Side-chain substitutions in a minibinder against an inorganic diphosphatase

The target was an inorganic diphosphatase from Thermaceae, or possibly one domain of it.

Target sequence: MRAKMLVEWSLGTAERYSWDGERLVPKEPPWRPEWGLAPVNYGLIPGYHNPADHDTLDAIWAGREPVPVGSWLEGEVLGMIWVSDGDHKIILGHPQNLSDLDLGVLWQWFRKRQPRLASAEEAEAFVRSL

Its binding site combined a largely hydrophobic patch, a strand available for backbone pairing, and the acidic start of a helix. The binder was a 77-residue minibinder.

Starting binder sequence: MSEEEKIALEVHKKAKELGYKVKLKEIIQLIKLIANYIENAAKAGEPAEAWLSFPDKPGKYLVVTVSEDGKIEIFEK

A model of the two together, with the target as the first chain:
Amino acid sequence: MRAKMLVEWSLGTAERYSWDGERLVPKEPPWRPEWGLAPVNYGLIPGYHNPADHDTLDAIWAGREPVPVGSWLEGEVLGMIWVSDGDHKIILGHPQNLSDLDLGVLWQWFRKRQPRLASAEEAEAFVRSL
Amino acid sequence: MSEEEKIALEVHKKAKELGYKVKLKEIIQLIKLIANYIENAAKAGEPAEAWLSFPDKPGKYLVVTVSEDGKIEIFEK
């Protein structure tokens, strides 16, 4: 399954944005892990609504390079970070770049939400259910 | 055969023994996603634990643990 994400928070930066449906606006605190910098290129997949948090489906890009806020990324659904509150995060990217994502940092970020790694097949089923 | 491929084969074999229908390709993808986490824990001399979810068994997890000495265990929870 292929999908497109909009980057709201660029890897290694402190500046996080939120898409309001028309534009990217600076996100109000609190929104960051303890170190204050984005652990990944983070954003959303337009067109999918997650009922668990009443918001657009979130995505994490599997890659080592920072991607500017406002960029569009298209890739494969490679997996999902399942969290106990239902606000799951889709792992999007290219299969050849799977090793570029450091899940240990993400586990620390989600440590209070019982993070699990869901397979690509389960992630695709979740996206289709929305 | 790479270390990632060896781990993926071991995890896939265990998954099939436990009744999962997951394909080796899916296991390889999951192992690639956790590779840096496992490597960083091993360098730090710390244990690592990854909980893998599959549609075959909702509410169940295939747990991959790596001990401080690098030994891998795989079990269902």
């Amino acid at each position: 399954m292929r999908a497109k994400m909009l980057v709201e928070w660029s890897l290694g930066t402190a500046e996080r944005y939120s898409w309001d449906g028309e534009r990217l606006v600076p996100k109000e605190p609190p929104w960051r892990p303890e170190w204050g910098l984005a652990p990944v290129n983070y954003g959303l997949i337009p067109g999918y609504h997650n009922p668990a948090d009443h918001d657009t489906l979130d995505a994490i890009w599997a890659g080592r390079e920072p991607v500017p806020v406002g960029s569009w990324l298209e890739g494969e659904v490679l997996g999902m970070i399942w969290v106990s509150d239902g606000d799951h995060k889709i792992i999007l990217g290219h299969p050849q770049n799977l090793s570029d994502l450091d899940l240990g940092v993400l586990w620390q970020w989600f440590r209070k939400r019982q993070p699990r790694l869901a397979s690509a097949e389960e992630a695709e089923a979740f996206v289709r259910s929305l | 055969m790479s270390e990632e491929e060896k781990i993926a084969l071991e995890v896939h074999k265990k998954a099939k023994e436990l009744g999962y229908k997951v394909k080796l390709k899916e296991i390889i993808q999951l192992i690639k996603l956790i590779a840096n986490y496992i490597e960083n824990a091993a360098k730090a001399g710390e244990p690592a634990e990854a909980w893998l979810s599959f549609p075959d068994k909702p509410g169940k997890y295939l747990v991959v643990t790596v001990s401080e000495d690098g030994k891998i265990e795989i079990f269902e929870k």

All structures and binding effects described here came from computation, not measurement. In the starting model, the binder's second helix lay across target I91, L98, L103, W107 and L117. Its first strand paired with the backbone of target L117 and S119, and the following loop met target E121 and E122. Each mutant was made from the running best, initially the starting design, and compared with it.

1. Y61→R replaced a tyrosine in the binder's second strand that rested against target R116. The substitution was predicted to be strongly affinity-reducing and was discarded. No reliable bound arrangement emerged, perhaps because a neutral ring beside the target's arginine had become a repelling positive charge.

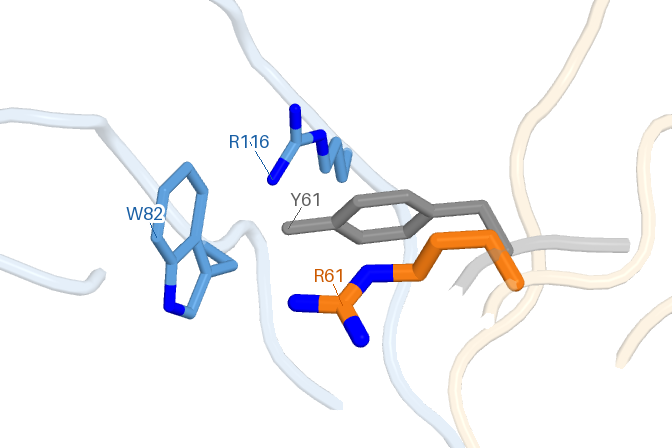
Binder Y61→R is shown with target W82 and R116, with the old side chain gray, the new one orange and target residues blue. Here and below, any dashes link polar atoms that lie close in one sampled model; only those that persist from model to model count as bonds in the text.

2. P55→L changed a binder loop proline that touched target E121 and E122. The predicted effect on binding was positive, and this mutant became the running best. Leucine kept both contacts and also reached target A125, suggesting that its longer nonpolar side chain covered more of the helix surface.

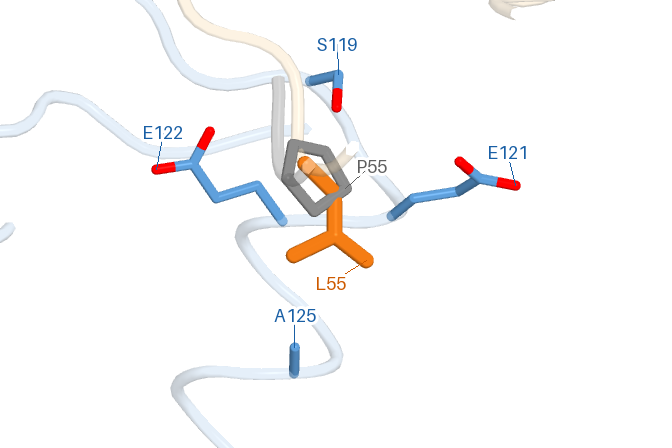
Binder P55→L is shown with target S119, E121, E122 and A125.

3. Q29→S and L33→E altered the binder's second helix, where Q29 touched target L98 and L33 nestled among target I91, L98 and L117. The modelled interaction lost much of its strength against the running best, and the pair was dropped. The binder could not be placed with confidence. Burying a carboxylate among hydrophobic residues was a plausible cause, although neither substitution was tested alone.

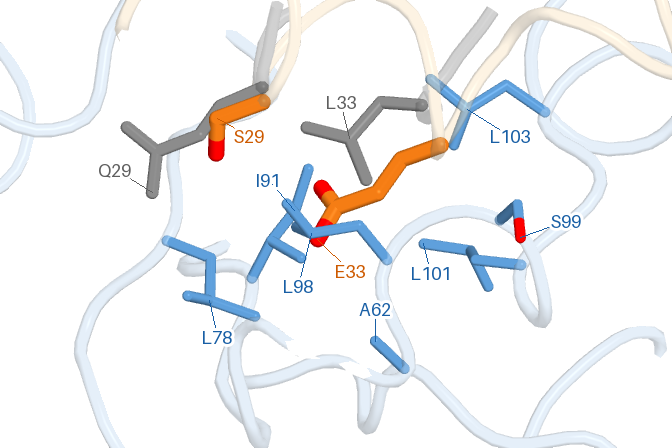
Binder Q29→S and L33→E are laid onto the earlier design's pose, with target residues including I91, L98 and L103.

4. F54→Y added a hydroxyl to a binder loop residue whose backbone hydrogen-bonded to target E122. Predicted binding trailed far behind that of the running best, so phenylalanine stayed. The mutant had no dependable pose, and the earlier backbone contact did not explain why so small an addition mattered.

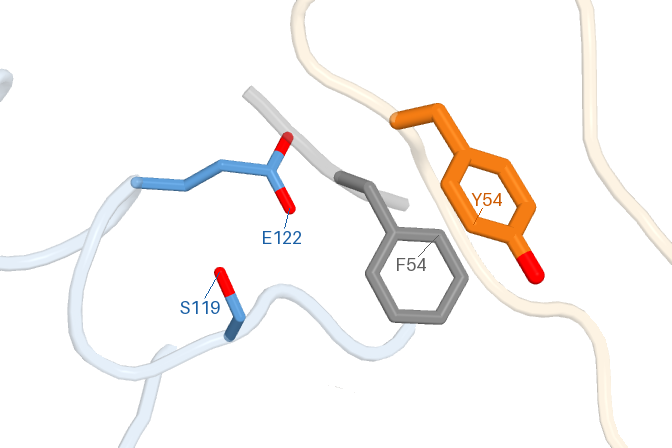
Binder F54→Y is shown with target S119 and E122.

5. L55→S exchanged the binder leucine lying against target E121, E122 and A125 for a small polar residue. Computed affinity fell steeply, and leucine was retained. Serine only grazed target E122, supporting the idea that this position depended on nonpolar bulk even beside two acidic residues.

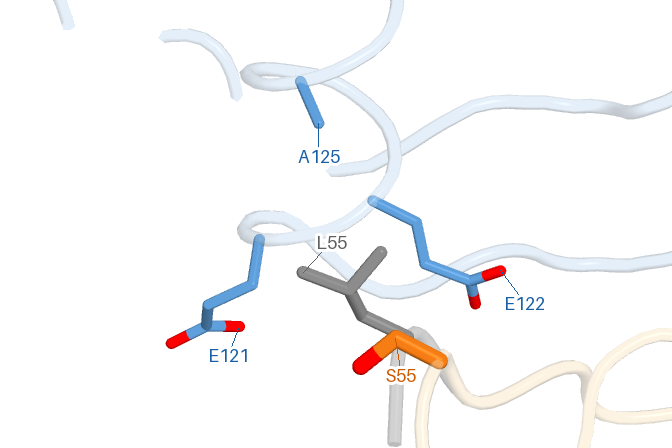
Binder L55→S is shown with target E121, E122 and A125.

6. Y37→R replaced a tyrosine in the binder's second helix that contacted target G104 and W107. Expected affinity was greatly reduced, and the mutant was set aside. No trustworthy pose was obtained. A flexible, charged side chain was probably a poor substitute for a ring lying against glycine and tryptophan.

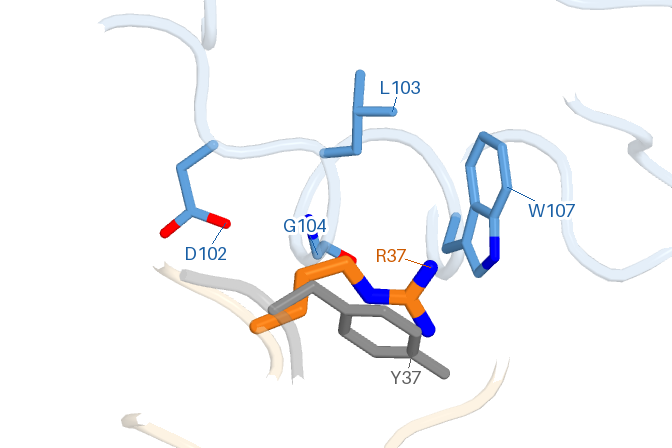
Binder Y37→R is laid onto the earlier design's pose, with target D102, L103, G104 and W107.

7. W51→E changed a residue in the binder's first strand that leaned on target R116 and shared a backbone hydrogen bond with target L117. The substitution was predicted to enhance affinity and joined L55 in the running best. Glutamate kept both contacts. Elsewhere, binder N36 gained a hydrogen bond to the backbone of target L101, while binder E49 lost its bond to target W107 and binder S53 its packing against target A118. Glutamate can attract arginine, but no salt bridge appeared in this model, and the contacts did not clearly explain the gain.

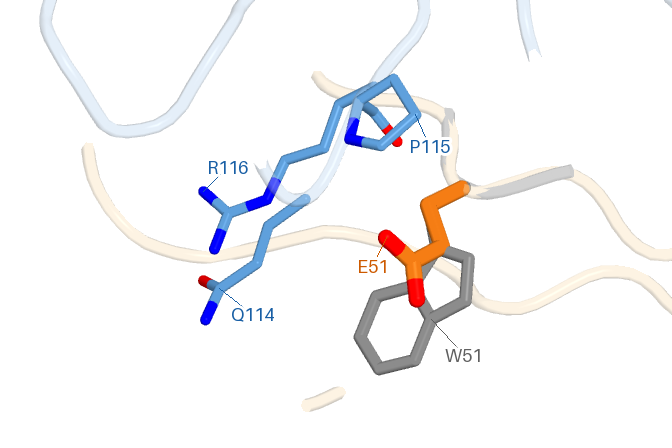
Binder W51→E is shown with target Q114, P115 and R116.

8. E4→N removed a charge from the binder's first helix, at a residue that only brushed target S99. The computed effect on binding was neutral, and the running best stood. Asparagine made no persistent target contact, so the position probably lay too far out to matter.

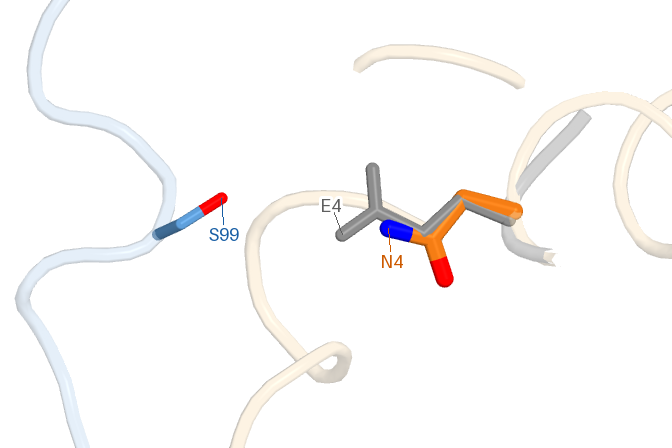
Binder E4→N is shown with target S99.

9. L33→F enlarged the binder leucine seated among target I91, L98 and L117. The modelled interaction was far weaker than that of the running best, and leucine stayed. Phenylalanine kept those neighbours and added target L101. Binder I34 and Y37 gained contact with target L103 and binder E51 hydrogen-bonded to target W107, while binder N36 lost its bond to target L101. The ring may have been too bulky to sit comfortably, a reminder that more contacts need not mean a better fit.

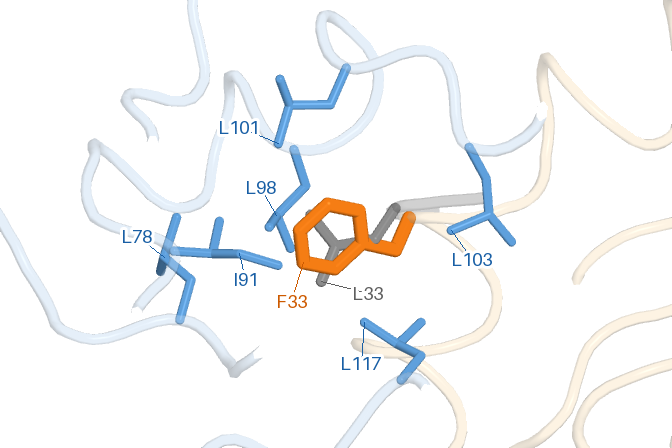
Binder L33→F is shown with target residues including I91, L98, L101 and L117.

10. K32→F replaced a lysine in the binder's second helix that lay against target L98. Predicted binding resembled that of the running best, and the substitution was not adopted. Phenylalanine touched the same leucine, suggesting that lysine's hydrocarbon stem already supplied the useful packing.

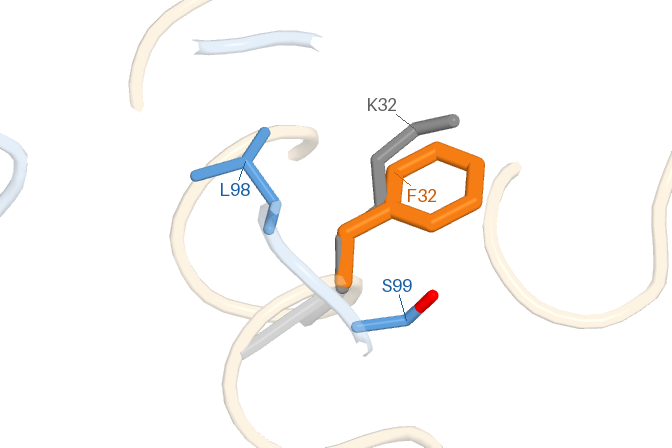
Binder K32→F is shown with target L98 and S99.

11. E51→D and Y61→F trimmed two binder residues that touched target R116, with E51 also paired to the backbone of target L117. Predicted affinity fell sharply, and neither was kept. Those contacts survived, and binder I34 and Y37 gained contact with target L103, while binder E26 lost its packing against target E121. The shorter acid or the missing hydroxyl could have been responsible, but the contacts offered no clear explanation.

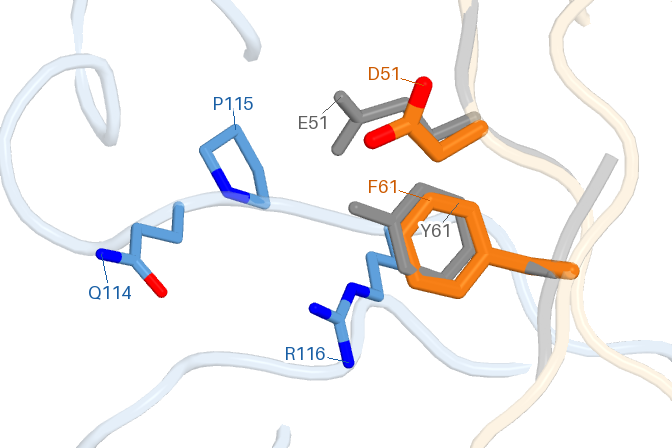
Binder E51→D and Y61→F are shown with target Q114, P115 and R116.

12. Q29→T and I34→M changed the binder's second helix, where Q29 touched target L98 and I34 scarcely reached target L103 and L117. Computed affinity improved, and both entered the running best. Threonine still touched target L98, while methionine and binder Y37 now packed against target L103. At target W107, binder E49 regained its backbone hydrogen bond and binder A50 made contact, although binder N36 lost its bond to target L101. Fuller coverage of the hydrophobic patch probably helped, but neither substitution could be credited alone.

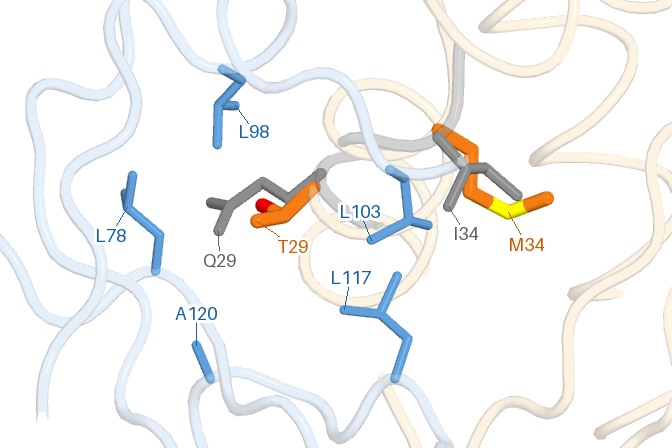
Binder Q29→T and I34→M are shown with target residues including L98, L103 and L117.

13. E51→K reversed the charge of a binder residue that by now formed a salt bridge with target R116, besides packing against it and pairing with target L117. The change was predicted to be affinity-neutral, and glutamate stayed. Lysine lost the salt bridge but preserved the packing and backbone bond, implying that the charge pair contributed little.

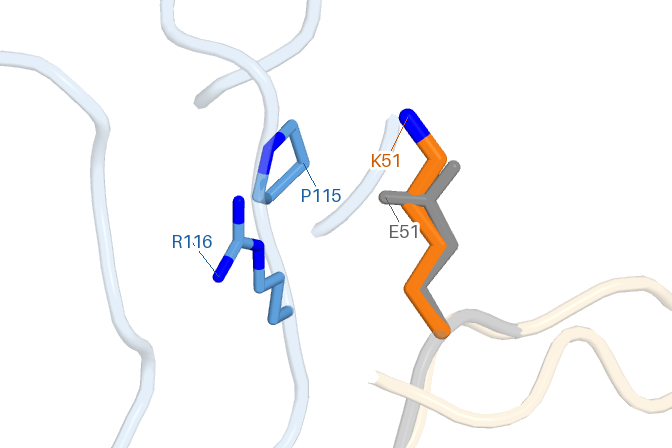
Binder E51→K is shown with target P115 and R116.

14. E49→F altered a residue in the binder's first strand whose backbone hydrogen-bonded to target W107. The predicted effect on binding was neutral, leaving the running best unchanged. The bond persisted, though binder A50 lost contact with target W107. The side chain probably mattered little because the main chain made the interaction.

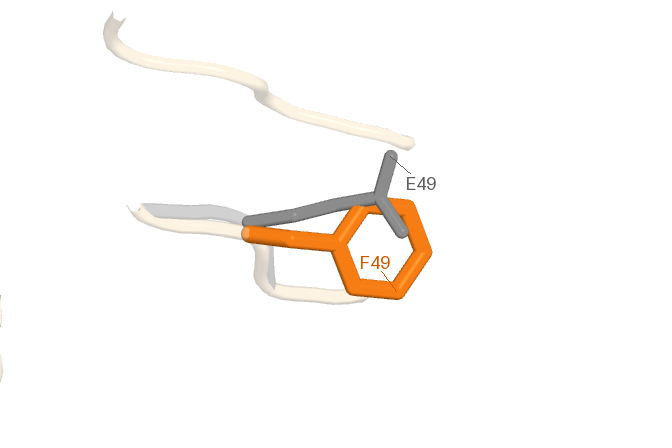
Binder E49→F is shown with no target residue close enough to be drawn.

15. L52→W enlarged a residue in the binder's first strand that rested on target L117. The modelled interaction lost strength against the running best, and the mutant was discarded. Tryptophan still touched that leucine, but binder L30 lost contact with target S119, and binder Y37 and E49 lost theirs with target W107. The large ring may have nudged neighbouring parts of the interface apart.

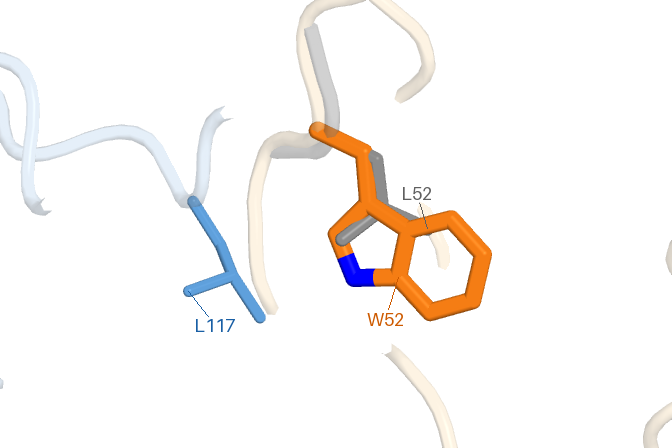
Binder L52→W is shown with target L117.

16. M34→F and S53→D were made together. Binder M34 had touched target L103, while binder S53 had paired with the backbone of target L117 and S119 and hydrogen-bonded to target E122. Predicted binding trailed that of the running best, and both were dropped. Phenylalanine still touched target L103. Aspartate formed a salt bridge with target R116 and touched A118, but lost the bonds to S119 and E122 and sat near the latter's negative charge. Binder Y37, E49 and A50 also lost contact with target W107, although binder E51 gained a hydrogen bond to it. Repulsion and poorer strand pairing were plausible causes, as was crowding by the new ring.

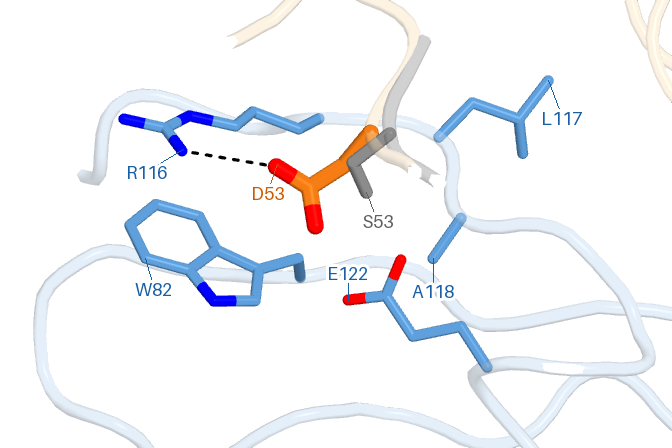
Binder S53→D is shown with target residues including R116, L117, A118 and E122.

17. E51→W restored the binder's original tryptophan in place of the glutamate that packed and formed a salt bridge with target R116 and paired with target L117. Computed affinity stayed about where it was, and glutamate was retained. Tryptophan kept the packing and backbone bond, and binder S53 regained contact with target A118. Binder E26 lost contact with target E121, while binder D56 came near that like charge. The earlier advantage of glutamate apparently depended on the surrounding design.

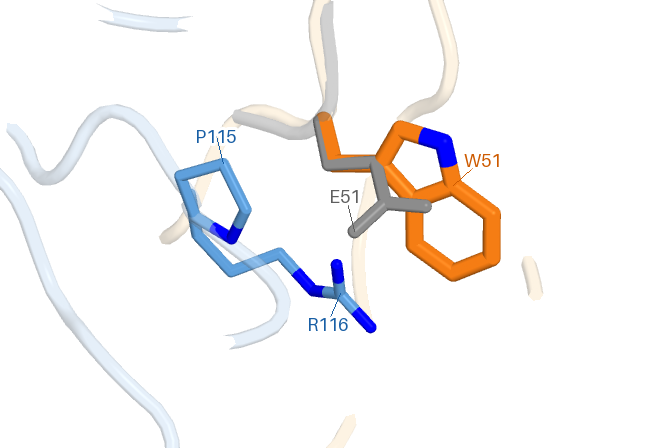
Binder E51→W is shown with target P115 and R116.

The best design overall carried Q29→T, I34→M, W51→E and P55→L. It was predicted to bind far better than the starting design, with a confidently modelled interface.

Final binder sequence: MSEEEKIALEVHKKAKELGYKVKLKEIITLIKLMANYIENAAKAGEPAEAELSFLDKPGKYLVVTVSEDGKIEIFEK

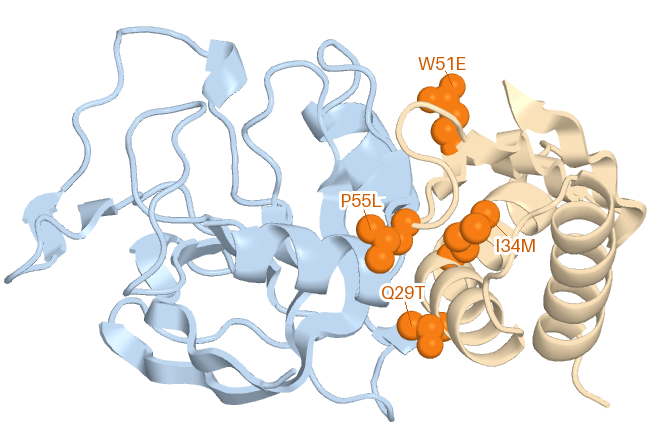
The whole final complex is shown with the target pale blue, the binder pale orange and the side chains that differ from the start as orange spheres.

The predictions favored a binder helix fitted closely to the target's hydrophobic patch, with leucine at binder position 33 against target I91, L98 and L117, and tyrosine at 37 against target L103, G104 and W107. Binder T29 and M34 were favored as a pair. Along the target's strand, the preferred binder made backbone bonds through positions 51 and 53, with leucine at 52, serine at 53 and tyrosine at 61, the last beside target R116. In the binder loop, the predictions favored phenylalanine at 54 and a nonpolar leucine at 55, long enough to reach target A125.

The models argued against arginine at binder positions 37 and 61, larger aromatic residues at 33 and 52, tyrosine at 54 and serine at 55. Glutamate at 33 and aspartate at 51 or 53 also deserved caution, though each appeared only in a double mutant. Binder positions 4, 32 and 49 tolerated the substitutions tried, and position 51 ultimately accepted glutamate, lysine or tryptophan about equally. Overall, the predictions favored well-sized nonpolar packing and intact strand pairing over extra bulk or salt bridges.